# Nanobody substitutions at a Cullin-3 interface

The target is Cullin-3: MSVLEEGLVIMMLGERVRKARQKVAAKQGESDPERKETRQKVDDDRKHEIEAAIVRIMKSRKKMQHNVLVAEVTQQLKARFLPSPVVIKKRIEGLIEREYLARTPEDRKVYTYVA

The starting nanobody, numbered sequentially rather than by an antibody scheme: QVQLQESGGGLVQAGGSLRLSCAASERIVRYYAMGWFRQGPGKEREFAAAILPIADRTYYADSVKGRFTISRDNDKNTVYLQMNSLKPDDTAVYYCAAGENLKPSEVPRLEKYAYWGQGTQVTVSS

Predicted structure:
């Protein structure tokens, strides 16, 4: 068996190992297109749950400082998942753009509910 | 892939009522703005009604206000348009549509809705 034929067999075996590793990684999550699609749906659901919590709290409280709102959102959702403060801020900014919330003129870290 | 399917259209006498339904293939009715648009004979497609996610904010064209009611059932992933006191001018193909992240000024704008159904015919006889 020539060195070229042996190298081809090794290369073909390496491809099988890579395919098996892709299958294991796909079973564990983020590299498989199907698993990425499922993760994206979970992230989308969590985004909407954070937004719903923000609006529910703000509709009740009318006016809140940012840090207090983040703490209340986290408290309401912690039993289901732990939202990051960065993601909560991004959802607040989107809700301001969609006119569910507004910043106060005197303090941009204070929000009001837009009825 | 999001698919919207309207139902409930038909022929009705003036003064009558119909309820349209729009079923979505995915869980979007809870998260998207859901709207009804209509196109009468020889006319442009126009806004009729919409419901926004989260706080159930509703919007109506002036021509249907007080006669039409939009509602939704998040568990059934379905939006409804209750149409009362129908007039011949309400004759149109009615389309269900879905749009993500709409602000109030965008609600009546066709181009802000990414997903559309095939439409259901409503005919109101005099």
């Amino acid at each position: 068996m020539s060195v070229l034929e042996e190298g081809l067999v090794i290369m073909m075996l390496g491809e099988r190992v890579r395919k098996a590793r892709q299958k294991v990684a796909a079973k564990q999550g983020e590299s498989d297109p199907e698993r990425k699609e499922t993760r994206q749906k979970v992230d989308d659901d969590r985004k909407h749950e954070i937004e719903a919590a923000i609006v529910r709290i703000m509709k009740s409280r009318k006016k809140m400082q940012h840090n207090v709102l983040v703490a209340e959102v986290t408290q309401q959702l912690k039993a289901r998942f732990l939202p990051s403060p960065v993601v909560i801020k991004k959802r607040i900014e989107g809700l301001i753009e969609r006119e569910y919330l507004a910043r106060t003129p005197e303090d941009r870290k204070v929000y009001t509910y837009v009825a | 892939q999001v698919q919207l399917q309207e139902s409930g259209g038909g022929l009705v006498q003036a003064g009558g009522s119909l309820r349209l339904s729009c079923a979505a293939s995915e869980r979007i009715v809870r998260y998207y703005a859901m709207g009804w648009f209509r196109q009468g004979p020889g006319k442009e497609r126009e806004f009729a009604a919409a419901i926004l996610p989260i706080a159930d904010r509703t919007y109506y064209a002036d021509s249907v206000k007080g006669r039409f009611t939009i509602s939704r059932d998040n568990d059934k992933n379905t939006v409804y348009l209750q149409m009362n006191s129908l007039k011949p001018d309400d004759t149109a193909v009615y389309y269900c549509a879905a749009g993500e992240n709409l602000k109030p000024s965008e609600v009546p704008r066709l181009e802000k809705y990414a997903y559309w159904g095939q439409g259901t015919q409503v005919t109101v006889s005099s």

Every structure and binding outcome here is a computed prediction, not a measurement.

## 1. Y31K+I54K

With Y31K in CDR1 and I54K in CDR2, predicted affinity decreases sharply. In the parent sequence, Y31 hydrogen-bonds to target D45 and rests against H48, while I54 lies on target V55 and Y100. The mutant cannot be placed reliably on the target. A charged lysine probably suits that hydrophobic patch poorly, although the two substitutions are not separated.

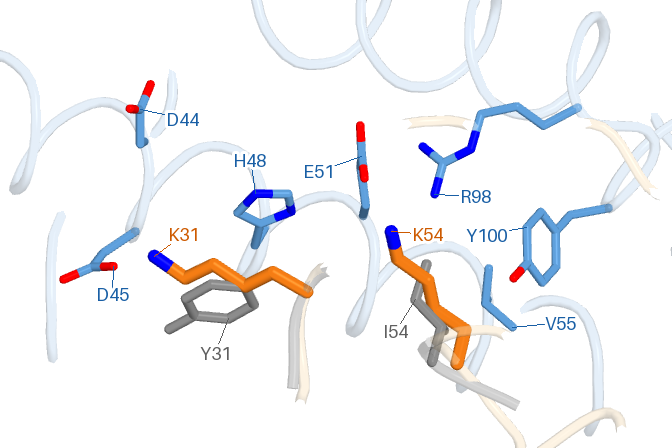
Y31K+I54K laid onto the parent pose, with old side chains gray, new ones orange and target residues, including D45, H48, V55 and Y100, blue. The close-ups each come from a single predicted structure, whose polar contacts are dashed; the text follows the consensus of the predictions, so the two can differ.

## 2. P104H

The CDR3 substitution P104H gives a poorer predicted binder. Histidine touches target E99, as proline does. Elsewhere, a backbone hydrogen bond to target Y100 passes from binder P53 to I54, and binder E100 loses its salt bridge to target K47. That loss may outweigh the extra packing gained by binder Y31 and I54.

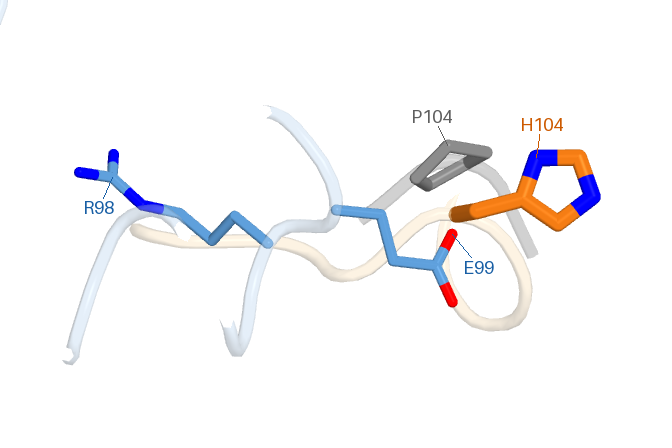
P104H beside target R98 and E99.

## 3. Y31S+L52I+A55Y

Computed binding goes far down with Y31S+L52I+A55Y, and no dependable pose emerges. Serine lacks the ring that Y31 lays against target H48. In CDR2, L52 and A55 only graze the surface around target Y100, and a beta-branched isoleucine or bulky tyrosine may not fit there. Any of the three could be responsible.

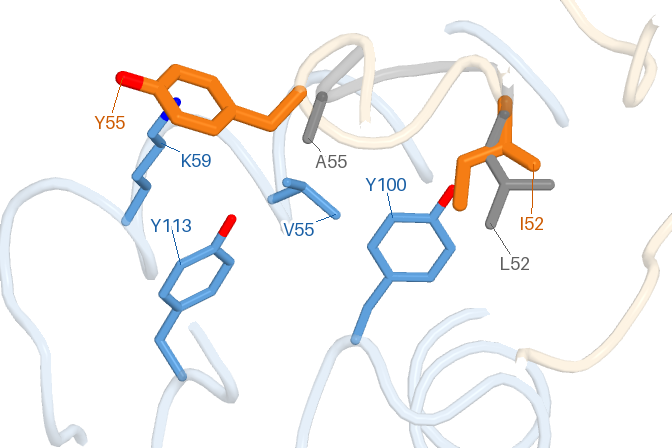
A55Y and L52I laid onto the parent pose, near target V55, K59, Y100 and Y113.

## 4. Y31F+A114S

Y31F+A114S is predicted to be beneficial, and this mutant becomes the parent sequence. Lacking the hydroxyl, F31 gives up the hydrogen bond to target D45 but packs against D44, D45 and H48. Neighbouring binder R30 gains a salt bridge to target D45 and packing against H48, which may offset the lost bridge from binder E100 to target K47. Binder position 114, in CDR3, makes no lasting contact before or after, so Y31F is the likelier cause, though it is not tested alone.

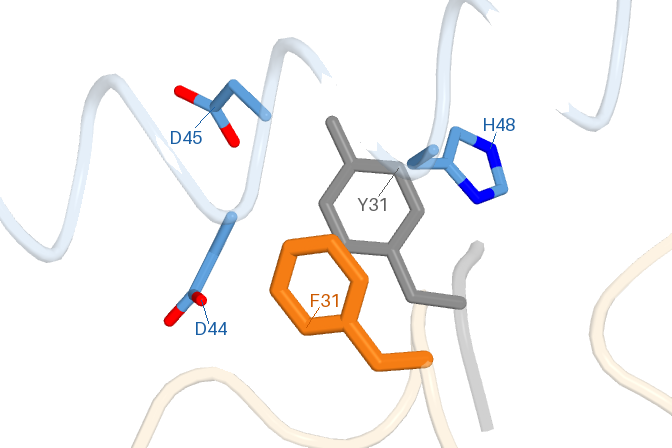
Y31F beside target D44, D45 and H48.

## 5. R30K+R57T

R30K+R57T makes a much poorer predicted binder. K30 keeps the salt bridge to target D45 and the packing against H48, but not the hydrogen bond to H48. The change in CDR2 is larger: R57 reaches target Y100 and hydrogen-bonds to Y113 and the backbones of E99 and V114, whereas T57 holds none of these. Threonine is probably too short, and new contacts elsewhere do not compensate.

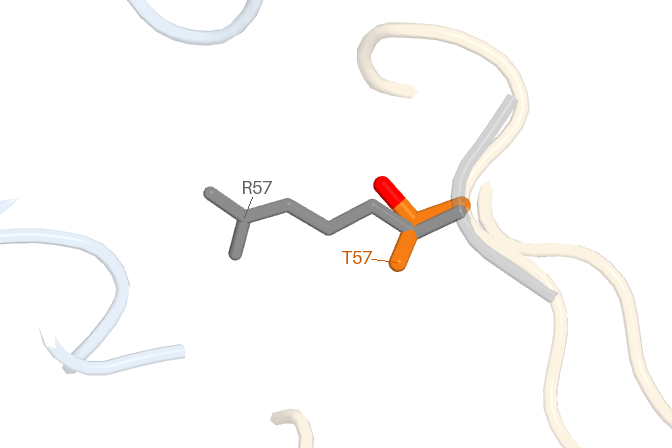
R57T, with the parent binder laid onto the mutant pose.

## 6. L52Y+N101S

The pair L52Y+N101S is predicted to be strongly deleterious. In the parent sequence, L52 brushes target Y100 and N101, in CDR3, leans on target R98. Tyrosine may crowd the first site and serine may fall short at the second, but the mutant's placement is too uncertain to tell.

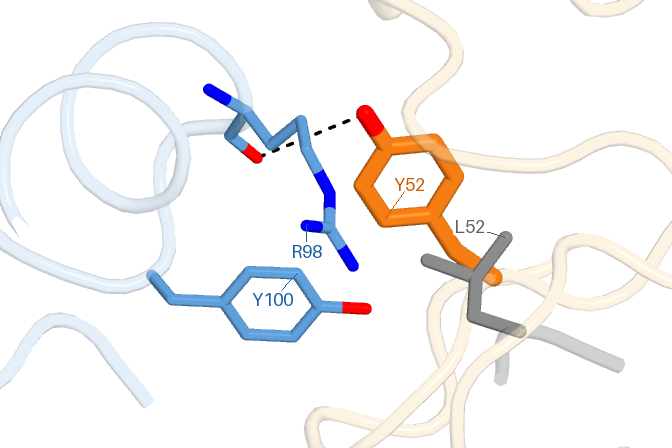
L52Y near target R98 and Y100.

## 7. R30G+L52F+P53W

Predicted affinity decreases steeply with R30G+L52F+P53W, and the model finds no convincing arrangement. Glycine removes the side chain that pairs with target D45 and H48. Binder L52 and P53 make only glancing contact near target Y100, but this need not mean there is room for two large aromatic rings. Losing proline may also loosen CDR2.

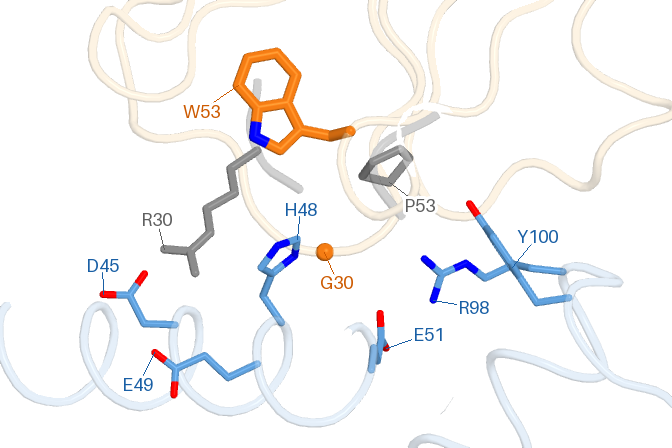
R30G and P53W laid onto the parent pose, near target D45, H48, R98 and Y100.

## 8. K103I

K103I, alone in CDR3, sends computed binding far down. Lysine lies along target R98 and E99. Isoleucine retains only R98, and binder N101 loses its own contact with that residue. This charged loop appears to favor a long, flexible, positive side chain over a branched hydrophobic one.

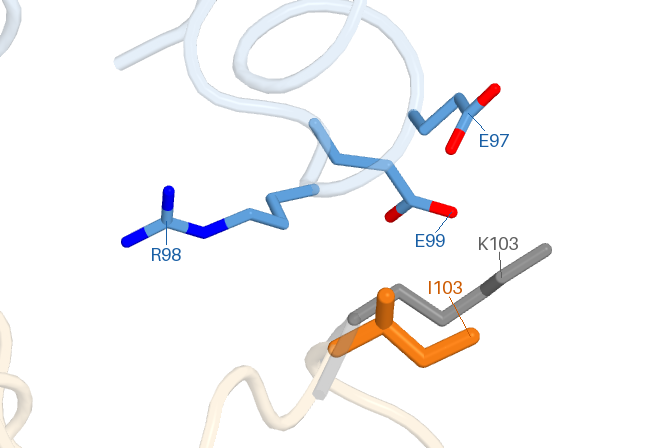
K103I beside target E97, R98 and E99.

## 9. F31D+A55N+P104H

Predicted affinity increases with F31D+A55N+P104H, and all three substitutions enter the parent sequence. D31 surrenders the aromatic packing and only skims target H48. N55, however, improves on alanine's faint contact by packing against target Y100 and hydrogen-bonding to Y113. H104 covers target Y100 as well as E99, and both it and binder S105 gain backbone hydrogen bonds to E99. Binder R57 trades its contacts with target E99 and Y100 for the backbone of A115.

The gains around target Y100 plausibly outweigh the CDR1 loss. P104H alone is predicted to be deleterious in mutant 2, so any benefit from it seems to depend on the surrounding sequence.

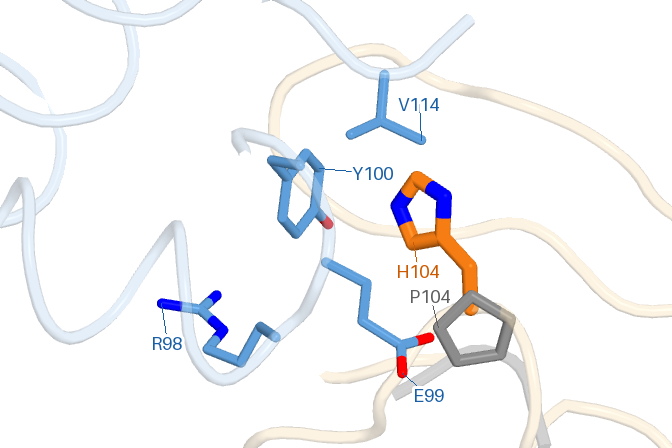
P104H among target R98, E99, Y100 and V114.

## 10. R30P

The R30P mutant is a far poorer predicted binder. Arginine's salt bridge to target D45 and its packing against H48 both vanish, and the binder shifts on the target. This single substitution suggests that R30 anchors CDR1, although proline may also distort the loop.

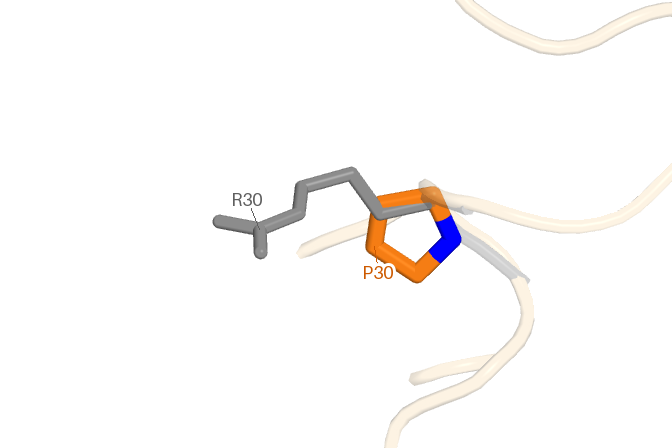
R30P, with the parent binder superimposed on the mutant pose.

## 11. P108S

Computed binding goes up with P108S, which is carried forward. Neither residue at this CDR3 position makes a persistent target contact. Even so, binder K103 gains packing against target E97, and binder H104 gains a hydrogen bond to the backbone of target R98. The effect looks indirect: removing a rigid proline may let the loop settle more closely.

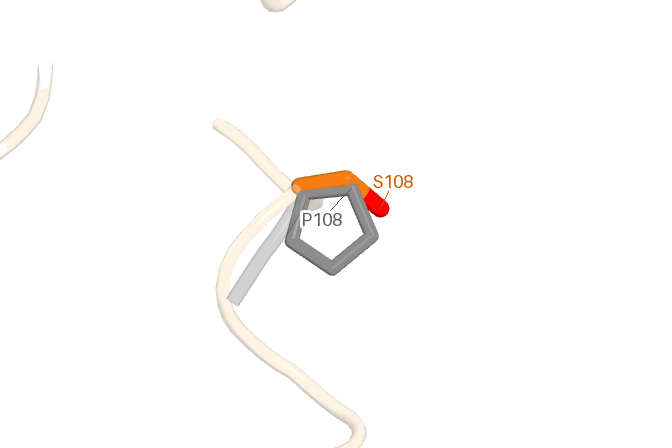
P108S, with the parent binder laid onto the mutant pose.

## 12. K103E

The charge reversal K103E is predicted to be highly deleterious. In the parent sequence, K103 runs along target E97, R98 and E99 and forms a salt bridge with E97. Glutamate loses E97 and brings a negative charge close to E99, while binder H104 loses a hydrogen bond to the backbone of target R98. Together with K103I, this points to a preference for positive charge here.

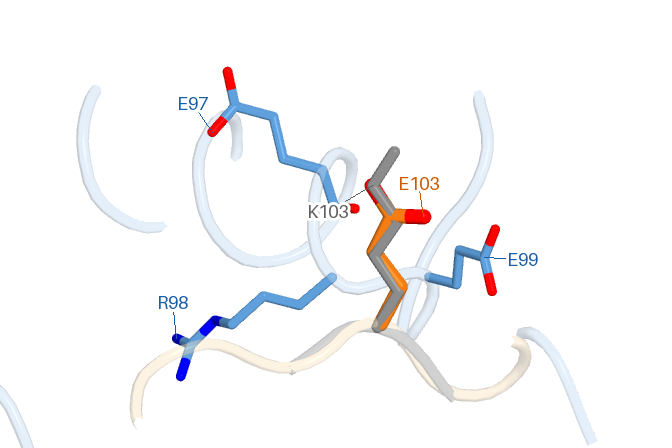
K103E beside target E97, R98 and E99.

## 13. H104K

With H104K, predicted affinity decreases. Lysine keeps the backbone hydrogen bond to target E99 and reaches the backbone of A115. It loses histidine's hydrogen bonds to the backbone of target R98 and its packing against E99 and Y100. In this parent sequence, a compact ring seems to fit better than a flexible charged chain.

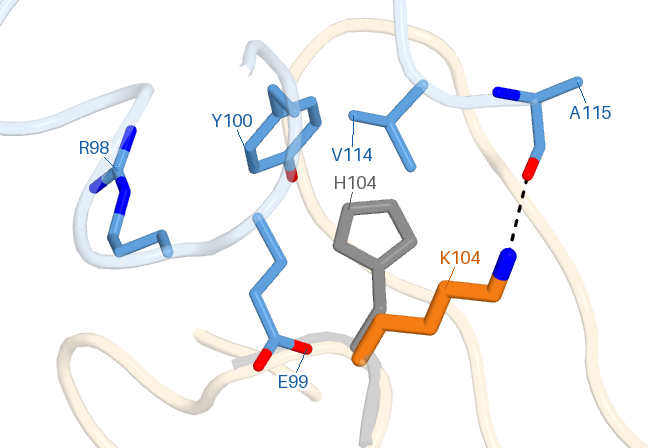
H104K among target R98, E99, Y100, V114 and A115.

## 14. L52I+I54V+K103V

By the model, the L52I+I54V+K103V mutant is much less likely to bind, and its pose is unresolved. L52I moves a branch point near target Y100, and I54V shortens a side chain that packs against target E51, V55 and Y100. K103V removes the charge paired with target E97. The earlier substitutions at 103 make it a strong suspect, but the CDR2 changes may contribute.

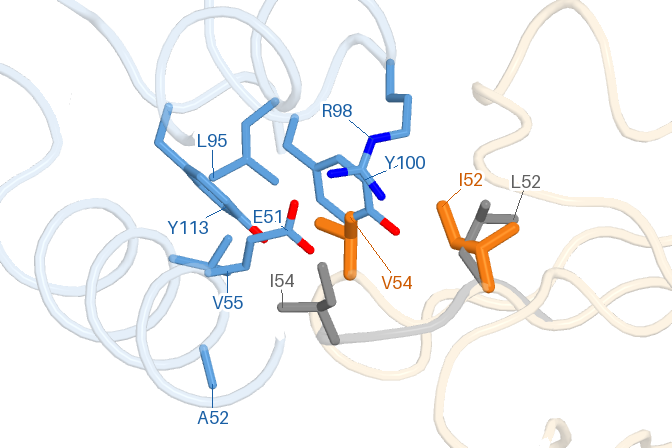
I54V and L52I laid onto the parent pose, near target E51, V55, R98 and Y100.

## 15. R27S+R30K+N55Q

For R27S+R30K+N55Q, computed binding goes down sharply. Both CDR1 arginines form salt bridges with target D45 in the parent sequence, and neither S27 nor K30 does so here. Q55 keeps the hydrogen bond to target Y113 but moves its packing from Y100 to V55 and Y113. Losing the grip on D45 is a plausible cause, although binder I54, K103 and H104 also shed contacts.

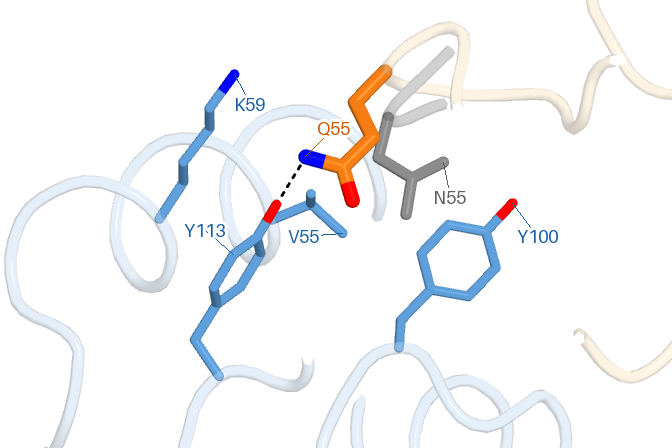
N55Q near target V55, K59, Y100 and Y113, with the parent binder laid onto the mutant pose.

## What Cullin-3 wants from a binder

The best design is mutant 11, which carries Y31D+A55N+P104H+P108S+A114S relative to the start. It is a far better predicted binder, with a confidently modelled interface.

Its sequence: QVQLQESGGGLVQAGGSLRLSCAASERIVRDYAMGWFRQGPGKEREFAAAILPINDRTYYADSVKGRFTISRDNDKNTVYLQMNSLKPDDTAVYYCAAGENLKHSEVSRLEKYSYWGQGTQVTVSS

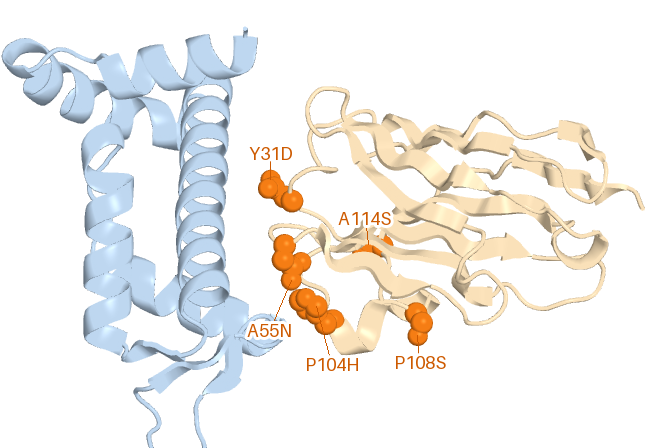
The final complex, with the target pale blue, the binder pale orange and the side chains that differ from the start as orange spheres.

The predictions favor positive side chains at two acidic sites: binder R27 and R30 against target D45, and binder K103 against target E97. Single substitutions support R30 and K103 most directly.

Around target V55, Y100 and Y113, they favor a CDR2 with hydrophobic I54, a compact hydrogen-bonding N55 and a long R57 that reaches the target backbone, though this evidence comes from combined substitutions. In CDR3, binder N101, H104 and S105 hold the target loop around R98 and E99 through packing and hydrogen bonds, apparently helped by serine in place of proline at 108. Binder position 31 need not stay aromatic in this setting.

The predictions disfavor hydrophobic or acidic replacements for K103, proline at 30 and lysine in place of H104. They also argue for caution over added bulk at binder positions 52, 53 and 55, or charge at 54. Every mutant altering L52 or I54 lacks a reliable pose, although neither residue is ever changed alone.